An arginine on a strand of the bacterial YlxP-like protein stands at the centre of the site this nanobody covers, amid small nonpolar patches and acidic side chains.

Target sequence: MPVGLIEITMRLFGVKSLKEKRSLVRPILAKLRHDFNCAVIESDAQDSHDVFVLSAVTINTSSIEMGITLDNIFKTVEHESSLPCDVTRREIFS

Starting nanobody: QVQLVESGGGLVQPGGSLRLSCAASGSDFRVNLMGWYRQAPGEQRESVASMFRNGKTDYADSVKGRFTISRDNAKNTVALQMNSLKPEDTAVYYCHAFIKLRGRGYDYWGQGTQVTVSS

Predicted complex (target, then binder):
Amino acid sequence: MPVGLIEITMRLFGVKSLKEKRSLVRPILAKLRHDFNCAVIESDAQDSHDVFVLSAVTINTSSIEMGITLDNIFKTVEHESSLPCDVTRREIFS
Amino acid sequence: QVQLVESGGGLVQPGGSLRLSCAASGSDFRVNLMGWYRQAPGEQRESVASMFRNGKTDYADSVKGRFTISRDNAKNTVALQMNSLKPEDTAVYYCHAFIKLRGRGYDYWGQGTQVTVSS
């Protein structure tokens, strides 16, 4: 039974405070929790106005379907934010 | 221990070009994101351009088409080619990097380099 981990790093544009950052990123975290069978947190860079790092973990019955799910998590983040982002960690544990 | 070293600033006439360079020095780190910010007198620091390790870039609207960011991942360096410079580009330019050390990421800033566009 595969377990998947994805870490996504996002560049924040025009954000000037941690309060403003939270307003931008909280909807992204909520959407991932709603759309996917996953646990997701801000996992690094909590004190940065310039960078947001999230990590999500999920489970599946197939490694192929796990790969698709991790890719869809990234696409959702990219779509919801309209900000530059990259996958900075991706692991599938069988 | 991680240091960002900038170079390439100076005085140039409108329409001219400058190339900024920044190197991240230190040991045993991975640089996920590098870029430039700028700050004009009396203004807040603003993002100019950035580039992820995988080559994905972003630019401020005011510099799109005139500025090009590039990086050398092997040397942990980033460059900003600034063409068609305008007086409005006058600012101190700061190198920025997001660097993972022992599994945790931190923002690092250079000391800044002055760019002046004036007749």

All structures and binding changes here come from computational prediction, with nothing measured in the lab.

At the start, that arginine, the target's R11, is surrounded by the binder's L33, Y37, S47, S50, F52 and D58. The binder's CDR2 loop lies along target P84 to D86, while CDR3 reaches target E7 and the stretch from D44 to V53. Numbering runs sequentially along each chain, and all mutations are in the binder.

## Trial 1

Q: How does F52Y/F98T alter the way the binder recognises the target?

A: Predicted recognition worsens greatly. Beforehand, binder F52 rests against the target's T9 to R11 and P84 to D86, and binder F98 covers target T9, A45, V51 and V53. The variant cannot be placed reliably. Burying a tyrosine hydroxyl may be costly, as may uncovering the valines.

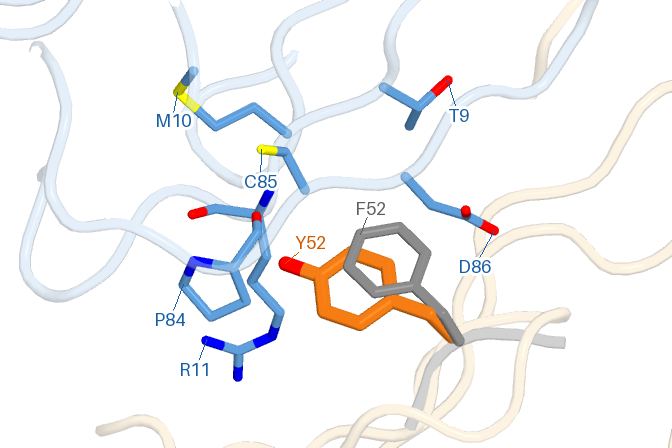
F52Y is overlaid on the earlier pose near target T9, R11 and D86, with the old side chain gray, the new one orange and target residues blue. In every panel, a dashed line is a polar contact in that particular model; the text counts only contacts that most of the models share.

## Trial 2

Q: The L33E/D107H variant and the starting design bind about equally. True or false?

A: False; the variant is predicted to bind far worse. Binder L33 in CDR1 originally leans on target R11, and binder D107 in CDR3 hydrogen-bonds to target S48, close to the acidic D50. Both charge changes look sensible, yet no dependable pose emerges, so contacts cannot explain the loss.

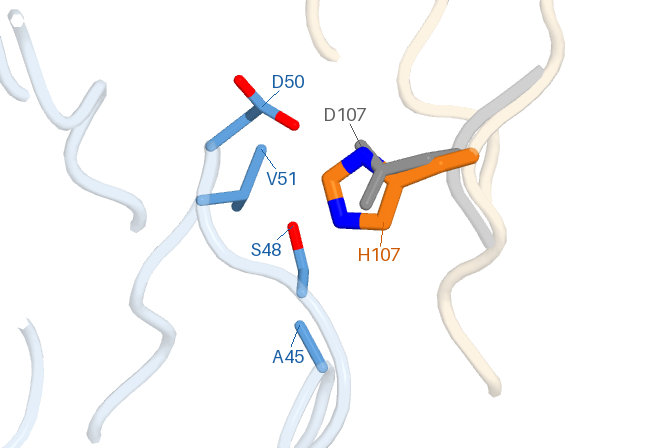
D107H is overlaid on the earlier pose beside target S48, D50 and V51.

## Trial 3

Q: Does K56R/R104M make the binder–target association less stable?

A: No, the modelled association becomes more stable, and both mutations are kept. Binder R56 preserves the lysine's salt bridge to E78 on a target helix, while also meeting target F74 and hydrogen-bonding to the C85 backbone. Binder position 104 only grazes target D44 before and after. Arginine's broad, flat tip is therefore the likelier cause, though it is not tested alone.

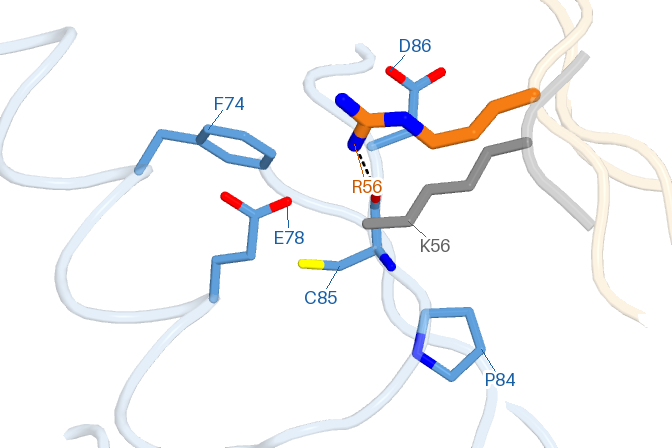
K56R is shown with target F74, E78 and C85.

## Trial 4

Q: What does N32D/L33F do to recognition of the target?

A: Predicted recognition improves, making this the best design so far. Where the leucine touches only target R11, binder F33 spans T9, R11 and V51. Binder D32 stays against target T88 but brings a negative charge near E7. The ring's wider coverage plausibly outweighs that repulsion.

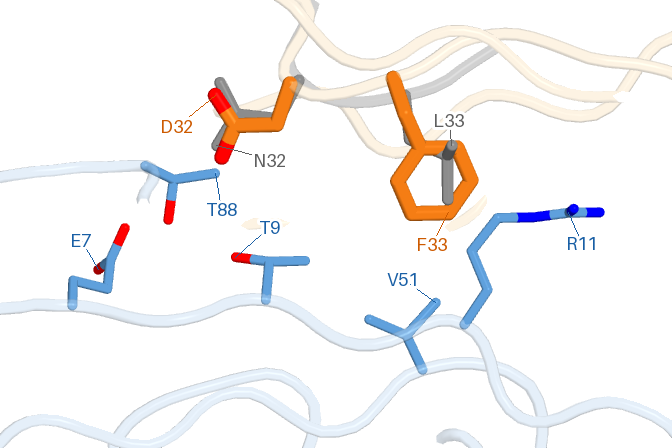
L33F and N32D are shown with target E7, T9, R11, V51 and T88.

## Trial 5

Q: The F52W/F98L variant and the best design so far bind about equally. True or false?

A: False; its computed binding is worse, and it is set aside. Binder W52 keeps the phenylalanine's partners and adds target T88. In CDR3, L98 holds target V51 and gains T9, but lets go of A45 and V53. Thinner coverage of that nonpolar patch could be the cost, although either mutation may be responsible.

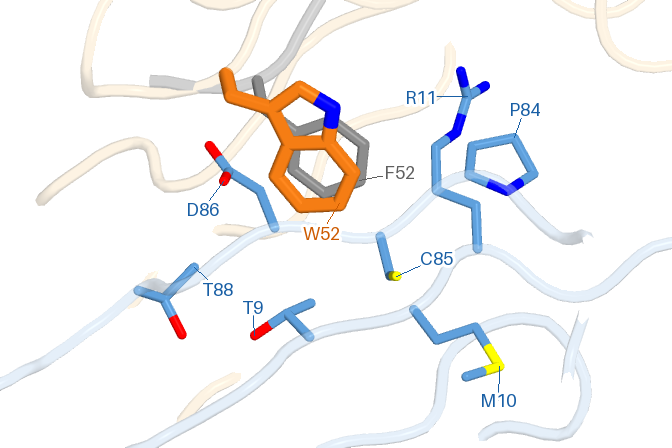
F52W is shown with target T9, R11, P84, D86 and T88.

## Trial 6

Q: Does F98L/M104R make the association less stable?

A: No, predicted stability is about the same, and neither mutation is kept. Binder L98 again trades target A45 and V53 for T9. Binder R104 replaces a glancing contact with a salt bridge to target D44 and a hydrogen bond to Q46. The polar gain may offset lost packing, or both changes may matter little.

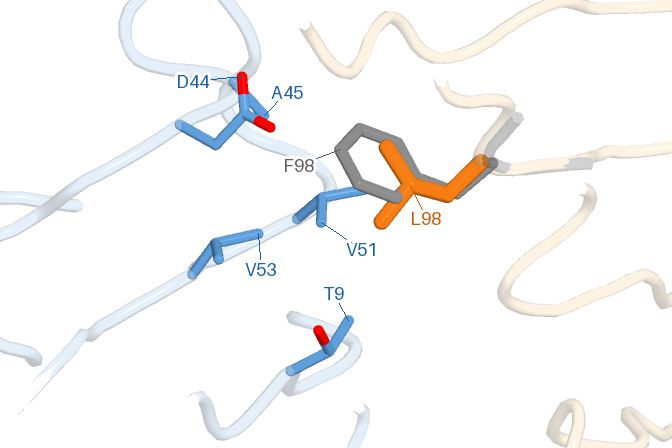
F98L is shown with target T9, A45, V51 and V53.

## Trial 7

Q: How does D58F/G105K affect recognition?

A: Modelled recognition becomes far worse, so the pair is dropped. In the best design so far, binder D58 lies against target F13 and P84, and the backbone of binder G105 hydrogen-bonds to target D44. The variant has no trustworthy placement. Glycine allows backbone shapes that lysine resists, so a distorted CDR3 is one possibility.

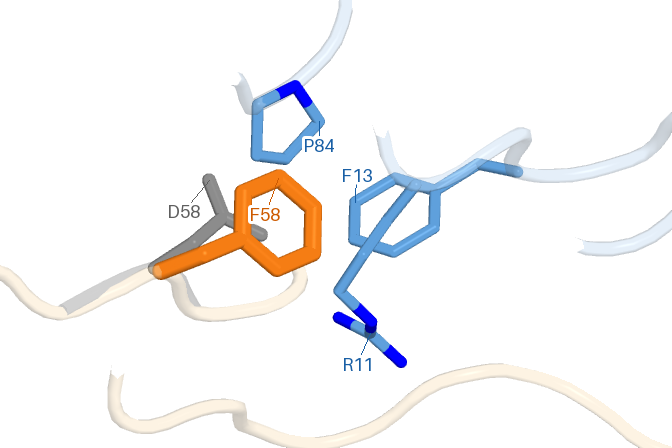
D58F is overlaid on the earlier pose near target R11, F13 and P84.

## Trial 8

Q: F52D/M104K leaves binding about where it is. True or false?

A: False; predicted binding is far worse, and the variant is discarded. Binder D52 forms a salt bridge with target R11, and binder K104 forms one with target D44. However, the ring's packing against target T9 and P84 to D86 disappears, and the new carboxylate sits near D86. Salt bridges appear to be poor compensation for an aromatic surface here.

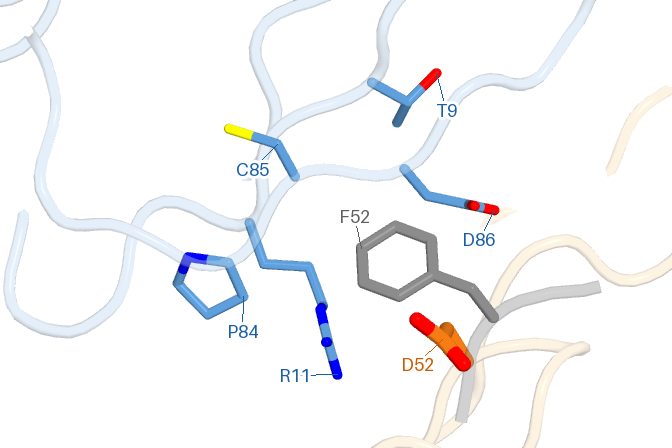
F52D is shown with target T9, R11, P84 and D86.

## Trial 9

Q: Does F52W/D58F destabilise the complex?

A: No, the complex is predicted to be more stable, and both mutations carry forward. Binder W52 meets the same residues as the phenylalanine it replaces. Binder F58 keeps target P84 and releases F13, while the framework's Y37 settles against target R11 and F13 and hydrogen-bonds to the L12 backbone. Each mutation appears earlier in a losing pair, which casts suspicion on F98L and G105K without proving them responsible.

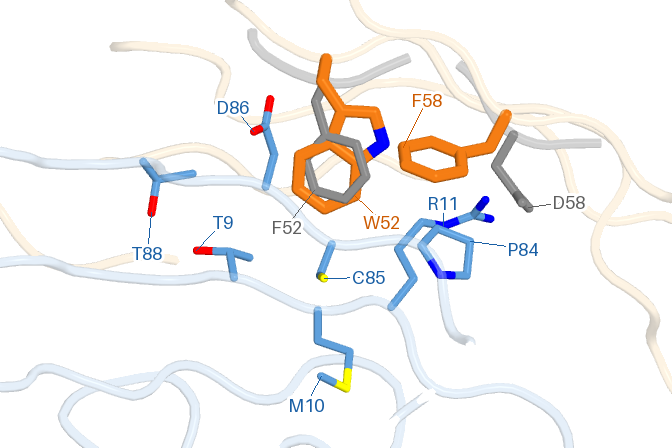
F52W and D58F are shown with target T9, R11, P84 and D86.

## Trial 10

Q: How does R30W/F58D change the binder's recognition of the target?

A: Computed recognition worsens, so R30 and F58 stay. Binder R30 hydrogen-bonds to the backbone of target T88, whereas W30 finds no lasting partner. Binder D58 retains target P84 and gains a salt bridge to R11, but binder Y37 loses its bond to target L12. The lost backbone bonds may be worth more than the new charge pair.

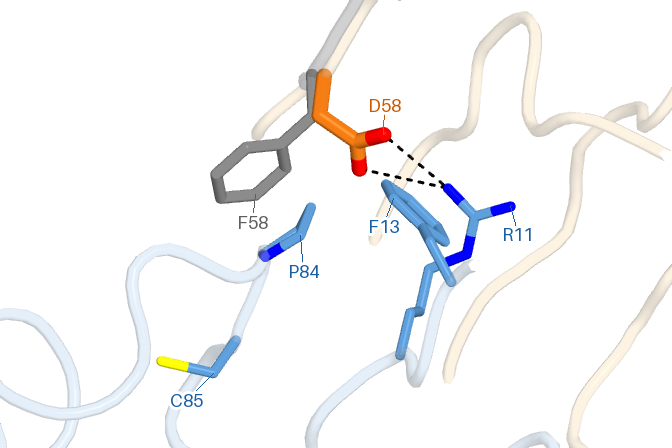
F58D is shown with target R11, F13 and P84.

## Trial 11

Q: The F33Y/K100W variant binds about as well as the best design so far. True or false?

A: False; it is expected to bind far worse and is not kept. Binder F33 covers target T9, R11 and V51, and binder K100 pairs with target E7 and D44, but the variant yields no credible pose. Tryptophan cannot balance those acids, and tyrosine's hydroxyl may crowd a packed spot; the effects cannot be separated.

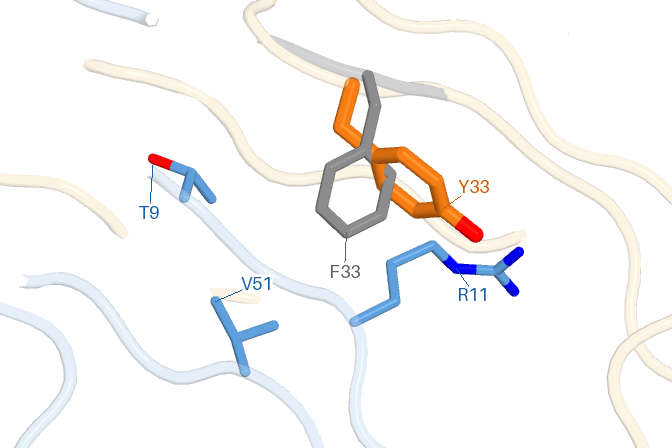
F33Y is overlaid on the earlier pose beside target T9, R11 and V51.

## Trial 12

Q: Is the association less stable with W52F/R56S?

A: Yes, far less stable in the prediction, so W52 and R56 remain. Binder F52 still reaches target P84 to D86 but gives up T9 and R11. Binder S56 loses the arginine's salt bridges to target E78 and D86 and its bond to the C85 backbone. Since phenylalanine serves at 52 in earlier designs, the short, neutral serine is the stronger suspect.

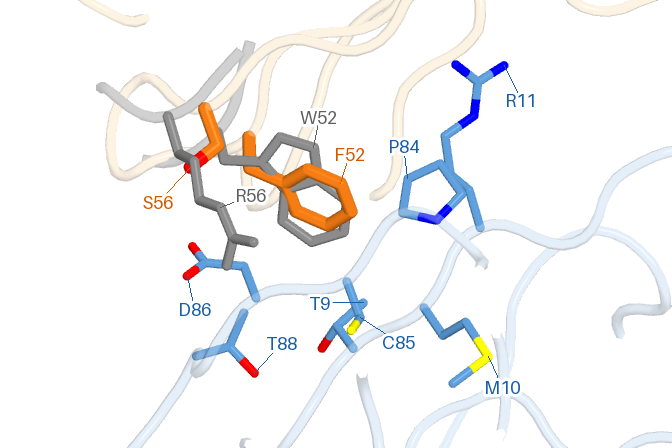
W52F and R56S are shown with target T9, R11, C85 and D86.

## Trial 13

Q: What happens to recognition with D32H/S50Q?

A: Predicted recognition falls sharply, and both mutations are dropped. Binder D32 rests on target T88 near E7, and binder S50 hydrogen-bonds to target R11. The variant's position is too uncertain to read. Histidine should ease the repulsion from E7, so the longer glutamine may be crowding R11, but this is conjecture.

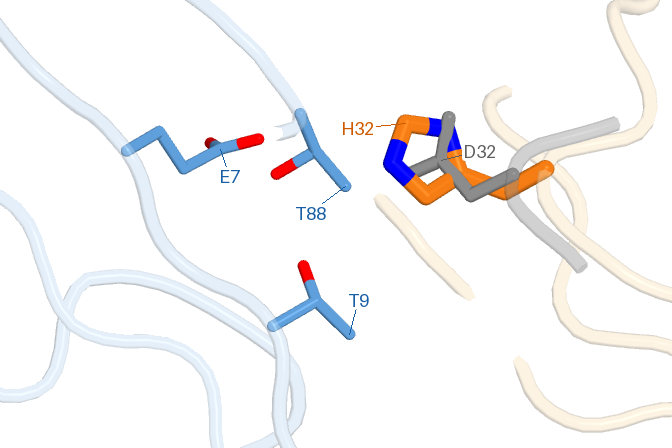
D32H is shown with target E7, T9 and T88.

## Trial 14

Q: The N54R/D107E variant and the best design so far bind about equally. True or false?

A: False; the variant is predicted to bind better and carries forward. Binder R54 turns a hydrogen bond with target D86 into a salt bridge and lies against D86 and V87. Binder E107 keeps the bond to target S48 and reaches V51, though it remains near the like-charged D50. Longer side chains seem to help by adding packing while retaining their polar partners.

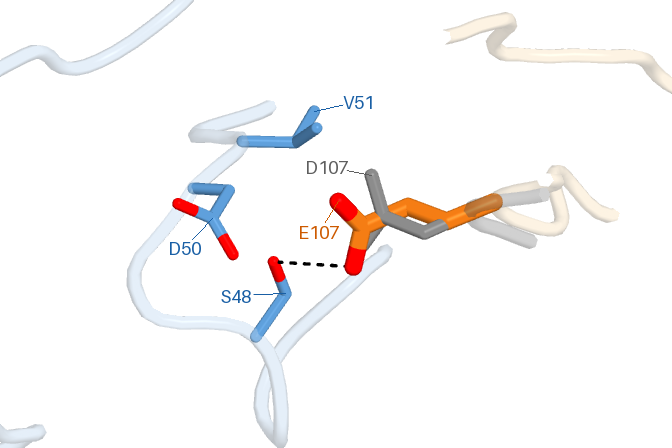
D107E is shown with target S48, D50 and V51.

## Trial 15

Q: Does D32S/W52M make the association less stable?

A: Yes, the modelled association is much less stable, and the pair is set aside. Binder M52 touches only target P84 and C85, losing the tryptophan's hold on T9 to R11 and D86. Binder S32 escapes repulsion from target E7 but merely brushes T9 and T88. A slender methionine probably cannot span the neighbouring strands as a ring does.

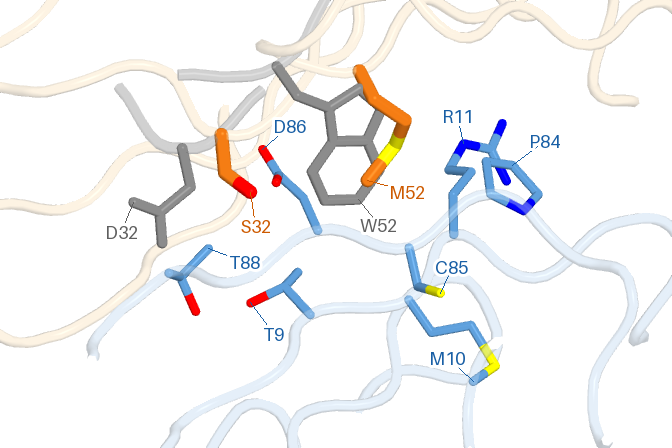
W52M and D32S are shown with target T9, R11, P84, C85 and T88.

## Trial 16

Q: How does R56W/E107N alter recognition?

A: Computed recognition is far worse, and neither mutation is kept. The binder adopts a different pose: its W56 lies on target K75, E78 and H79, and its N107 bonds to target E65 and N72 instead of S48. Losing the arginine's salt bridges to E78 and D86 may remove an anchor, as trial 12 also suggests.

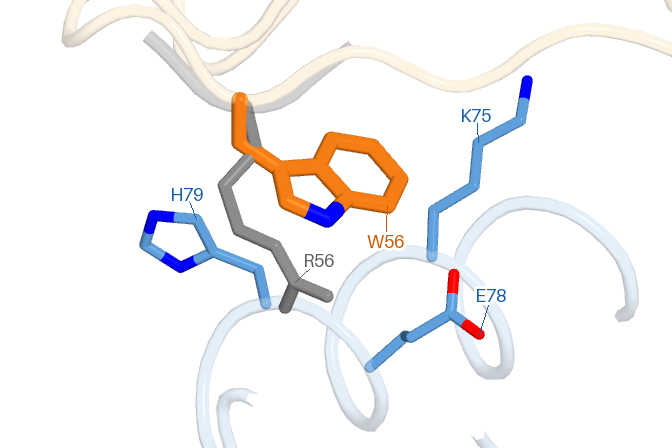
R56W is shown near target K75, E78 and H79, with the old binder overlaid on the new pose.

## Trial 17

Q: The F33M/F58Y variant and the best design so far bind about equally. True or false?

A: True, predicted binding is about equal, and the design stays as it is. Binder M33 covers target T9, R11 and V51 just as phenylalanine does. Binder Y58 keeps target P84 and adds F13, while binder Y37 shifts from target L12 and F13 to hydrogen bonds with R11 and D50. These exchanges appear to balance.

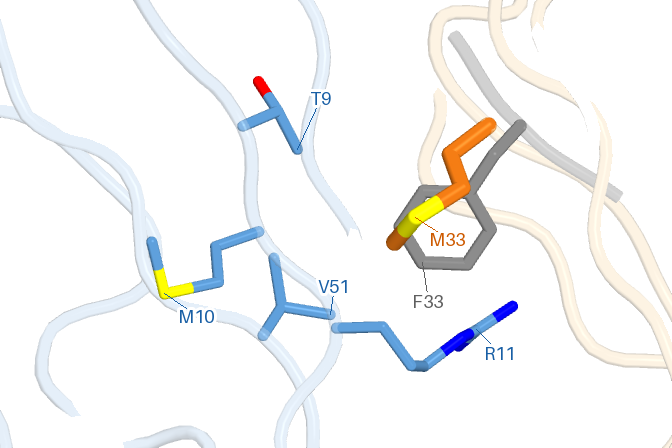
F33M is shown with target T9, R11 and V51.

## What the target favors

The best design overall comes from trial 14. It carries N32D/L33F/F52W/N54R/K56R/D58F/R104M/D107E and is predicted to bind far better than the start, with a confidently modelled interface.

Final sequence: QVQLVESGGGLVQPGGSLRLSCAASGSDFRVDFMGWYRQAPGEQRESVASMWRRGRTFYADSVKGRFTISRDNAKNTVALQMNSLKPEDTAVYYCHAFIKLRGMGYEYWGQGTQVTVSS

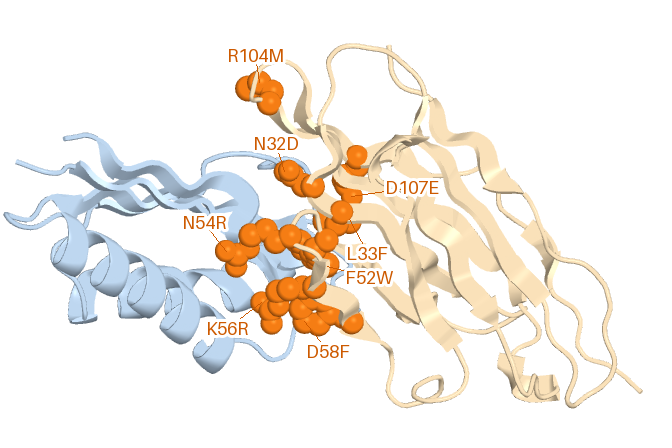
The final complex shows the target in pale blue and the binder in pale orange, with side chains that differ from the start as orange spheres.

Because mutations come in pairs, preferences at single positions are inferences. The predictions favor broad packing around the target's T9, R11 and P84: tryptophan or phenylalanine at binder position 52, phenylalanine or methionine at 33, and phenylalanine or tyrosine at 58 alongside W52. Binder F98 suits the target's A45, V51 and V53 patch, where leucine at best breaks even.

Around this core, the predictions favor long, positive side chains facing the target's acids: binder R56 toward E78 and D86, R54 toward D86, and K100 toward E7. They also favor binder E107 reaching target S48 and V51, and keeping the binder's R30 and its small S50 and G105.

The predictions disfavor variants that remove the ring at binder position 52, take the charge from 56 or 100, or enlarge 50 or 105. Tyrosine at 33 or 52, glutamate at 33 and threonine at 98 appear only in pairs that fare far worse. Finally, the target's R11 seems better served by packing than by an opposite charge, since every variant that swaps a nonpolar side chain beside it for an acid is predicted to bind worse.